Side-chain edits to a minibinder against an HTH HARE-type domain

The surface covered by the binder lay on an HTH HARE-type domain-containing protein from Mycoplasmatota. It was formed by the target's N-terminus, its first helix and the end of a later helix, and it mixed small hydrophobic side chains with charged ones. A computational model supplied both the structures and the changes in binding described here, and neither was measured.

Target sequence: MKTMLDLAIEFLSENKDQDYEFDQIFNHVEENLKSSWEANFVSDRNNYEQVRTKKLGELYRLLTVDGSFIRTHEGLWQLNQQKFN

Starting binder sequence: DEEEEEEEEFVEILKELLIIFKKLLELFKEIAKKKGDKKIVKKIERLIKIIERVEKQAEDGDNPEEVIADVIVVLGALGEELIQLEEVIEKQ

Here is the predicted structure of the unmutated complex.
Amino acid sequence: MKTMLDLAIEFLSENKDQDYEFDQIFNHVEENLKSSWEANFVSDRNNYEQVRTKKLGELYRLLTVDGSFIRTHEGLWQLNQQKFN
Amino acid sequence: DEEEEEEEEFVEILKELLIIFKKLLELFKEIAKKKGDKKIVKKIERLIKIIERVEKQAEDGDNPEEVIADVIVVLGALGEELIQLEEVIEKQ
């Protein structure tokens, strides 16, 4: 039901004054969607690590094009609070 | 050459798909507004802005191969968003 974007926003919203590594955001997303990815994308030709790598790239691209996210100078991520007010 | 020309044509096709996705999101936004679902309206507005940024990046990109890769990744993610939205709106 929830998408990767929904989960990333939820994760950062619970702690909107904190900065997180991309991997922390992705781990939260993966924890919630792993069963779905295994059911829908894993196959004989596309193992879990290949699926995970594609999803990791998709999430990173979403964060870079969605104005709701800010990448700090240190390479950490937070929500753009102006976009949620 | 022939490969580069095909890549440029594919970039134009991808730009057209982005326009189609944006129009579909605008329709979903109107439905969500009539139902008073402010959370869904805000989500759709955010998705439209994503598309607009991707459109600008595709226009500004100098390398068709890079543009294709970037847009395809976002279209895949947007497709999942559209499926979720259709399900949510239909259940209301």

The 92-residue binder met this surface with its second and third helices. From the second, Lys43 and Arg46 formed salt bridges with target Asp6 and Asp66, while Ile50, Arg53 and Val54 gathered around target Val65. From the third, Asp70, Val73, Val74 and Ala77 covered target Glu58, Arg61 and Leu62, and Glu81 and Gln84 reached target Thr3. Each candidate was made from, and compared with, the best design so far, here called the working design.

The first candidate combined Lys43 to Thr, Ile50 to Leu and Asp60 to Asn, and was predicted to destabilize the complex severely. The model could not place it reliably on the target. Threonine is too short and lacks the charge to keep the salt bridge from Lys43 to target Asp6, which offered one explanation. However, the side chain resting on target Val65 and Asp66 had changed too, as had Asp60 outside the interface.

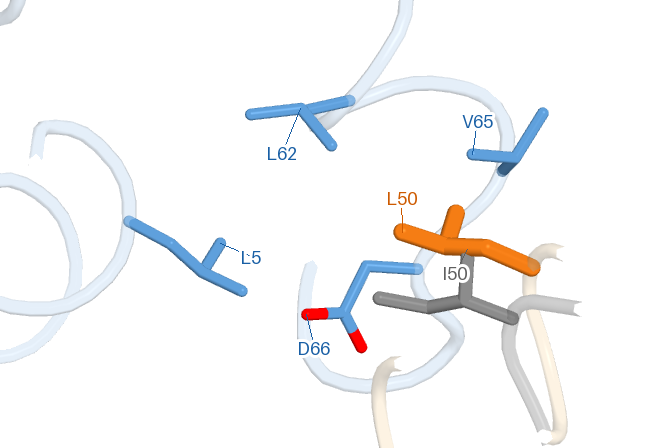
Ile50 to Leu, overlaid on the earlier pose near target Leu5, Leu62, Val65 and Asp66, with the old side chain gray, the new one orange and target residues blue. Each close-up shows one of several predicted models, with close polar atoms joined by dashes; the text goes by what most predictions agree on, which may be fewer bonds.

With Arg46 to Lys, Ile50 to Lys and Glu81 to Lys, predicted binding was greatly reduced, and no dependable binding mode emerged. Lysine could in principle have kept the salt bridge from position 46 to target Asp66. At position 50 it put a charge where a hydrocarbon had covered target Val65, and at 81 it removed the carboxylate that hydrogen-bonded to target Thr3. Either might have been costly.

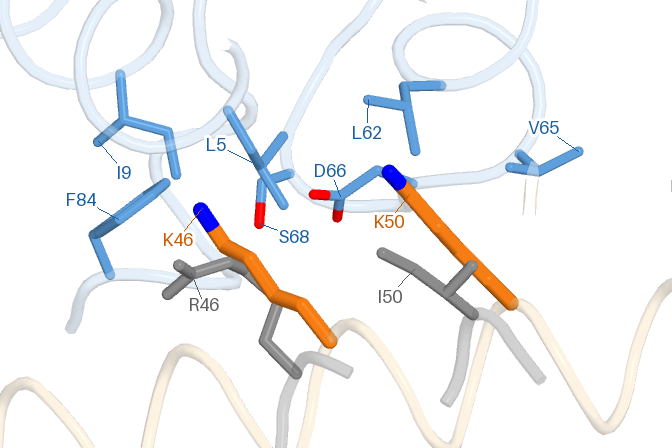
Arg46 to Lys and Ile50 to Lys, overlaid on the earlier pose, with target Ile9, Val65, Asp66 and Phe84 among the residues drawn.

Predicted affinity was far lower for Lys43 to Glu, Glu81 to Lys and Gln84 to Asn. The candidate's position on the target was uncertain. Glu81 had sat close to the like-charged target Asp6, so reversing its charge might have relieved a repulsion, but Glu43 would have introduced another in place of a salt bridge. Both binder side chains touching target Thr3 were also replaced.

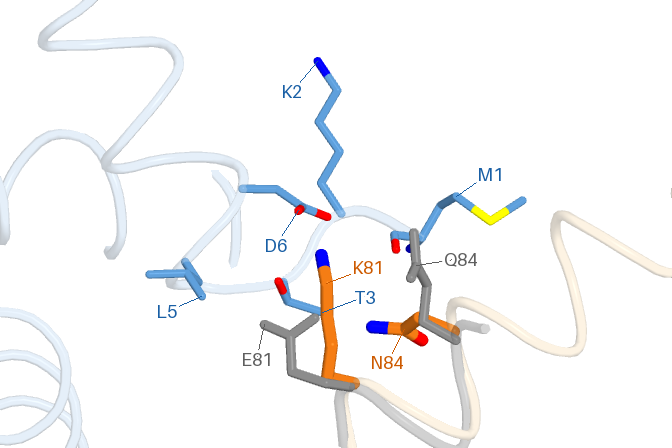
Glu81 to Lys and Gln84 to Asn, superimposed on the earlier pose beside target Met1, Thr3 and Asp6.

The pair Asp70 to Asn and Glu81 to Asn was predicted to be highly damaging. Asp70 had lain against target Arg61 and Glu81 against target Thr3, and no trustworthy arrangement was found for their replacements. Asparagine is shorter than glutamate and may have been unable to reach Thr3, an inference consistent with the poor showing of both candidates carrying Lys81.

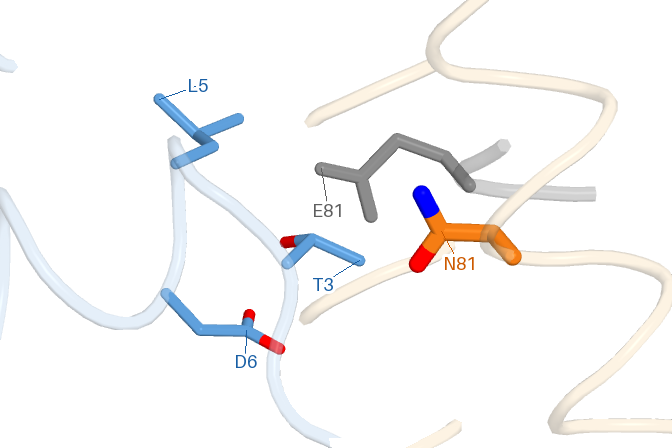
Glu81 to Asn, shown with target Thr3, Leu5 and Asp6.

Lys43 to Thr together with Gln84 to Lys sharply reduced predicted binding. Again the model settled on no clear pose. The edits gave up the salt bridge to target Asp6 and put a positive charge where a neutral amide had touched target Thr3, and their effects could not be separated. The starting sequence remained the working design.

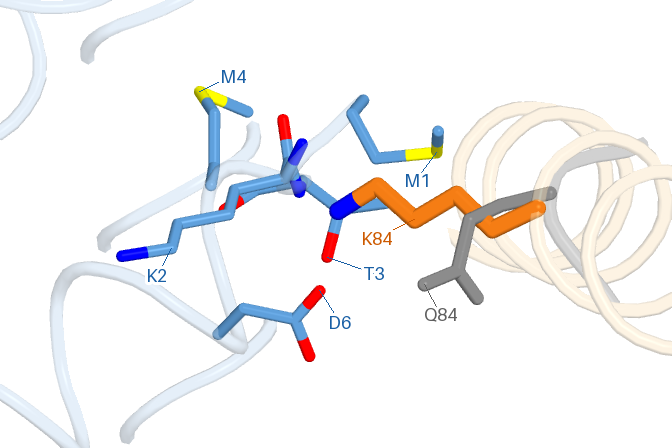
Gln84 to Lys, set on the earlier pose next to target Met1, Lys2, Thr3 and Asp6.

Ile50 to Leu, Asp70 to Asn and Leu85 to Ile were together predicted to stabilize the complex greatly, and this candidate became the working design. Leu50 covered target Val65 and Asp66 as isoleucine had. Asn70 hydrogen-bonded to target Arg61 and lay against Val65, where a neutral amide may have suited the hydrophobic neighbor better than a carboxylate. Ile85 made no persistent contact.

The surrounding contacts shifted as well. Binder Glu66 gained a salt bridge with target Arg61, Arg53 reached target Gly67, Arg46 left target Asp66 for Phe84, and Glu80 no longer lay near the like-charged target Glu58. No single edit could be credited. Leu50 and Asn70 had each appeared in a poorly rated candidate, which suggested that the accompanying edits at 43, 60 or 81 had been the difficulty there.

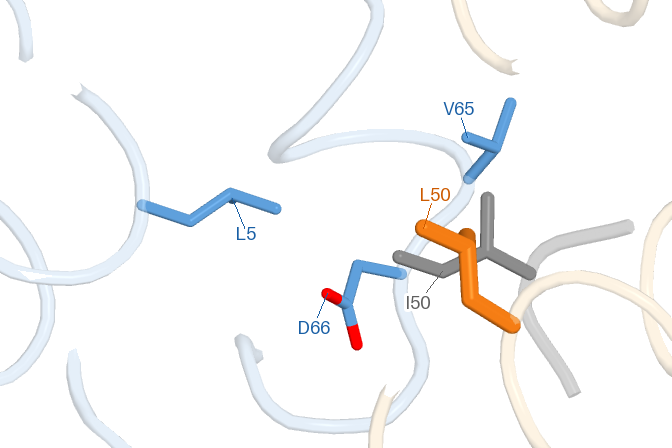
Ile50 to Leu, shown with target Leu5, Val65 and Asp66.

On this background, Lys43 to Thr with Val73 to Thr gave a much lower predicted affinity and no well-defined complex. Val73 had rested on target Glu58, Arg61 and Leu62, and threonine kept its shape while exchanging a methyl for a hydroxyl. The salt bridge to target Asp6 was again sacrificed, a feature shared with several other candidates that the model could not place.

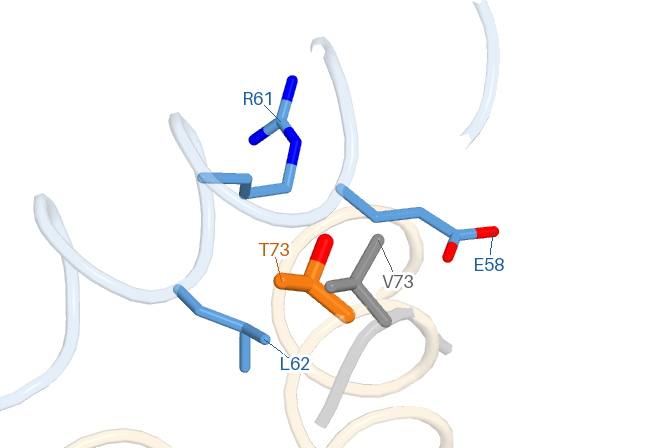
Val73 to Thr, overlaid on the earlier pose against target Glu58, Arg61 and Leu62.

A large destabilization was predicted for Arg46 to Gly and Gln84 to Asp, whose placement was also unresolved. Glycine removed a side chain that had lain on target Ile9 and Phe84, and it tends to weaken helices. Binder Gln84 had touched target Met1 and Thr3 and hydrogen-bonded to the Met1 backbone. Aspartate is shorter, has no amide donor and would have added negative charge near target Asp6.

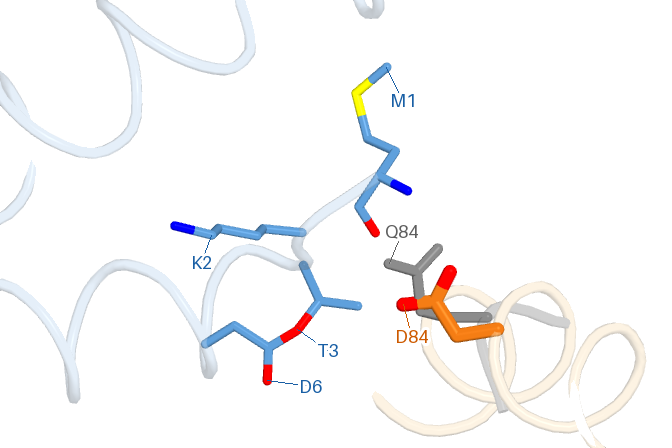
Gln84 to Asp, superimposed on the earlier pose near target Met1, Thr3 and Asp6.

Lys42 to His and Val73 to Leu were predicted to be very damaging in combination. Their new contacts could not be assigned with confidence. Lys42 had only grazed target Asn85, whereas Val73 sat in the middle of the interface. The longer leucine may have fitted poorly against target Arg61 and Leu62, although it was not tested alone.

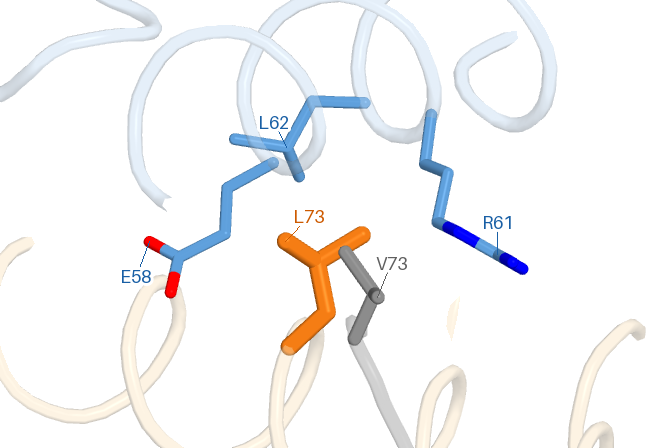
Val73 to Leu, shown with target Glu58, Arg61 and Leu62.

For Leu50 to Phe, Arg53 to His and Ala77 to Val, predicted binding was reduced by a wide margin, with no reliable pose. Two edits added bulk at existing contacts, position 50 against target Val65 and Asp66 and position 77 against target Leu62. Histidine eased the like-charge pairing of Arg53 with target Lys83 in principle, but probably lacked the reach to hydrogen-bond to the Val65 backbone.

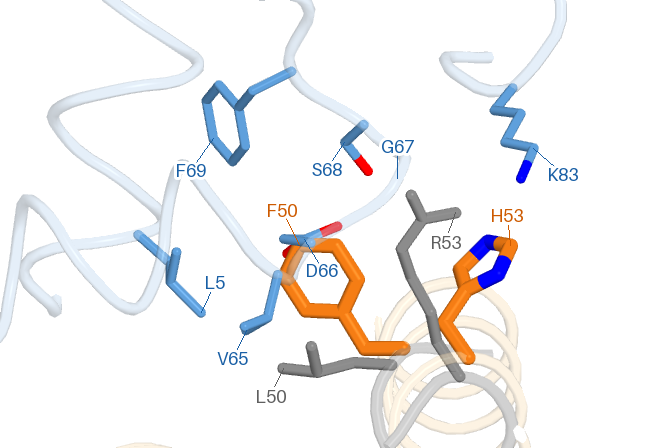
Leu50 to Phe and Arg53 to His, set on the earlier pose, with target Val65, Asp66, Gly67 and Lys83 among the residues drawn.

The candidate carrying Glu66 to Met and Gln84 to Ile had a far lower predicted affinity. Binder Met66 only brushed target Arg61, where glutamate had formed a salt bridge. Ile84 lay against target Met1 and Lys2, but lost both the backbone hydrogen bond and the contact with Thr3. Binder Val54 also left target Val65. Hydrophobic side chains thus appeared to be poor substitutes for this pair of polar ones.

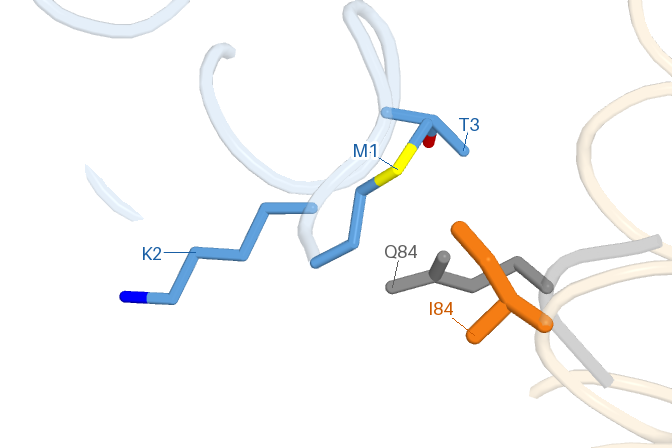
Gln84 to Ile, shown with target Met1, Lys2 and Thr3.

Lys35 to Gln with Gly76 to Thr was predicted to be advantageous, and both edits entered the working design. Position 35, in the first helix, stayed clear of the target. Thr76 made a glancing contact with target Glu58 that glycine had not, while binder Val54 lost its contact with target Val65. These changes hardly explained the gain, though replacing a glycine may have steadied the third helix.

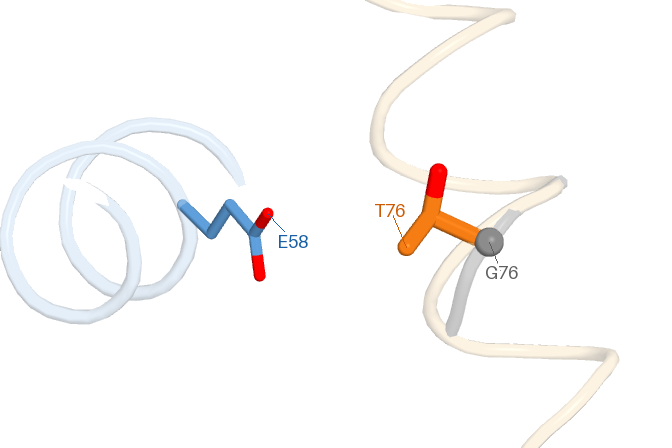
Gly76 to Thr, shown with target Glu58.

Val73 to Ile and Thr76 to His were predicted to destabilize the complex strongly. Ile73 kept the contacts with target Arg61 and Leu62 and extended to Glu58, while His76 just reached target Lys55 and Glu58. The contacts gave no clear cause. Both side chains had grown, so crowding near Glu58 was a possibility, in line with the outcome for the Leu73 candidate.

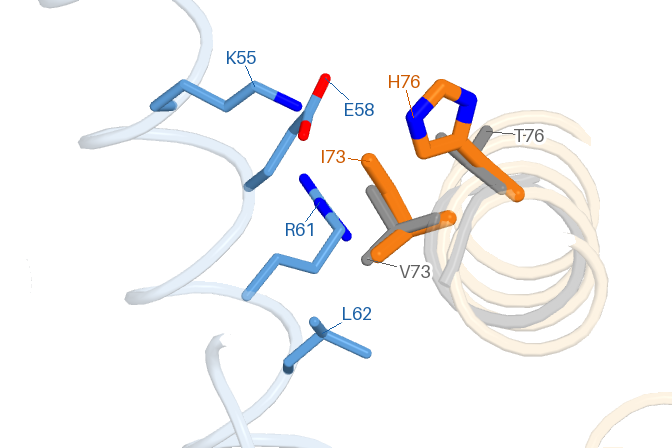
Val73 to Ile and Thr76 to His, shown with target Lys55, Glu58, Arg61 and Leu62.

Predicted binding was also heavily reduced by Glu45 to Gln, Val73 to Thr and Ala77 to Val. Position 45 remained outside the interface, Thr73 touched target Glu58, Arg61 and Leu62, and Val77 stayed on Leu62. Binder Gln84 even gained hydrogen bonds to target Asp6 and the Met1 backbone, so lost contacts were not the explanation. Val77 had now appeared in two unfavorable candidates, hinting that there was little room above Leu62.

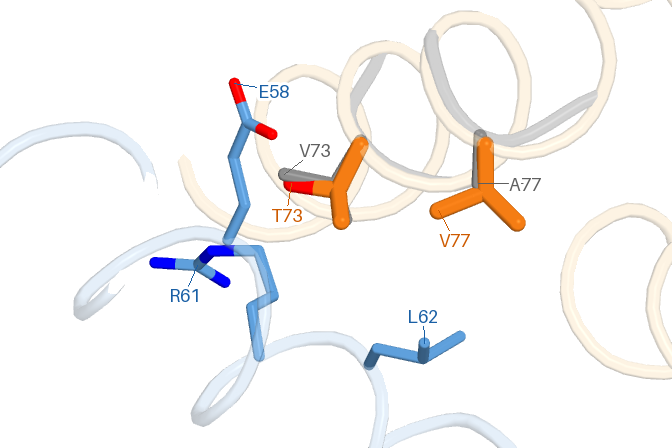
Val73 to Thr and Ala77 to Val, shown with target Glu58, Arg61 and Leu62.

With Ile40 to Leu and Lys49 to Asn, predicted affinity was higher, and the pair was carried into the working design. Neither second-helix position made a lasting contact with the target before or after the change. Any benefit was presumably indirect, perhaps through the binder's own packing or surface charge.

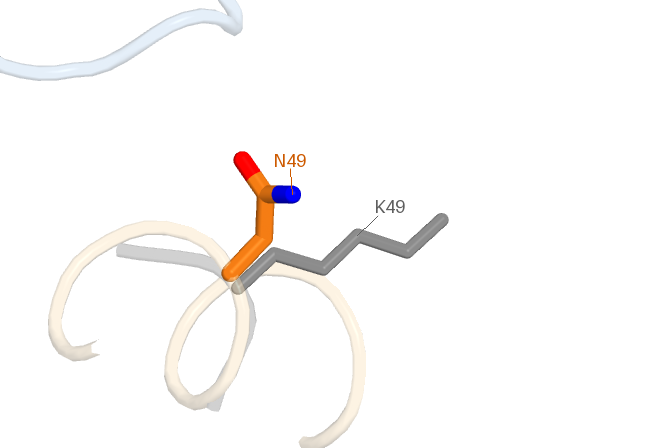
Lys49 to Asn, with no target residue near enough to be drawn.

Ala69 to Leu with Val73 to Thr left predicted binding essentially unchanged, and the working design was kept. Leu69 lay on target Arg61 as alanine had, and Thr73 kept valine's contacts with target Glu58, Arg61 and Leu62. A valine-sized polar residue was therefore predicted to be tolerated here. This pointed toward the accompanying edits in the earlier Thr73 candidates, unless Leu69 was offsetting a cost.

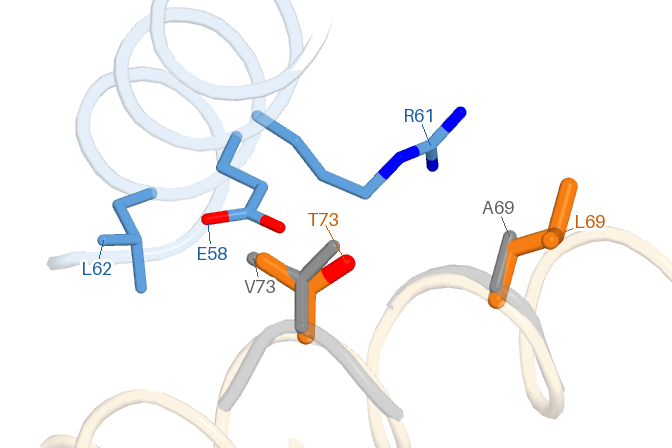
Val73 to Thr and Ala69 to Leu, shown with target Glu58, Arg61 and Leu62.

The best design overall carried Lys35 to Gln, Ile40 to Leu, Lys49 to Asn, Ile50 to Leu, Asp70 to Asn, Gly76 to Thr and Leu85 to Ile. Its interface was modelled with confidence, and its predicted binding was greatly improved over the start.

Final binder sequence: DEEEEEEEEFVEILKELLIIFKKLLELFKEIAKKQGDKKLVKKIERLINLIERVEKQAEDGDNPEEVIANVIVVLTALGEELIQIEEVIEKQ

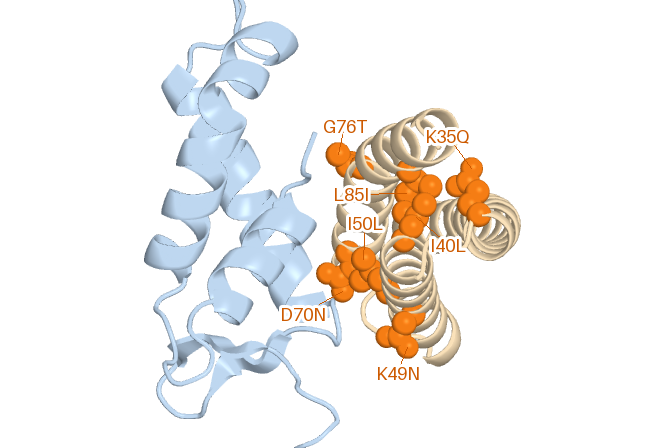
The whole final complex, with the target pale blue, the binder pale orange and the side chains that differ from the start as orange spheres.

The predictions favored a binder with compact hydrophobic side chains at the center and polar ones around them. The center comprised Leu50 on target Val65 and Asp66, Val73 on target Glu58, Arg61 and Leu62, and a small Ala77 on Leu62. Target Arg61 was met by the acid of Glu66, the neutral amide of Asn70 and the methyl of Ala69, where leucine was also accommodated. At the edges, the predictions favored a positive Lys43 for target Asp6, a long hydrogen-bond donor in Arg53 for the Val65 backbone, and Glu81 and Gln84 at target Thr3.

The predictions disfavored candidates that removed the positive charge at 43, replaced Glu66, Glu81 or Gln84, put lysine or phenylalanine at 50, or enlarged the side chains at 73 and 77. Because every candidate carried more than one edit, these preferences were inferred from combinations, and those that recurred, at 43, 81 and 84, were the best supported.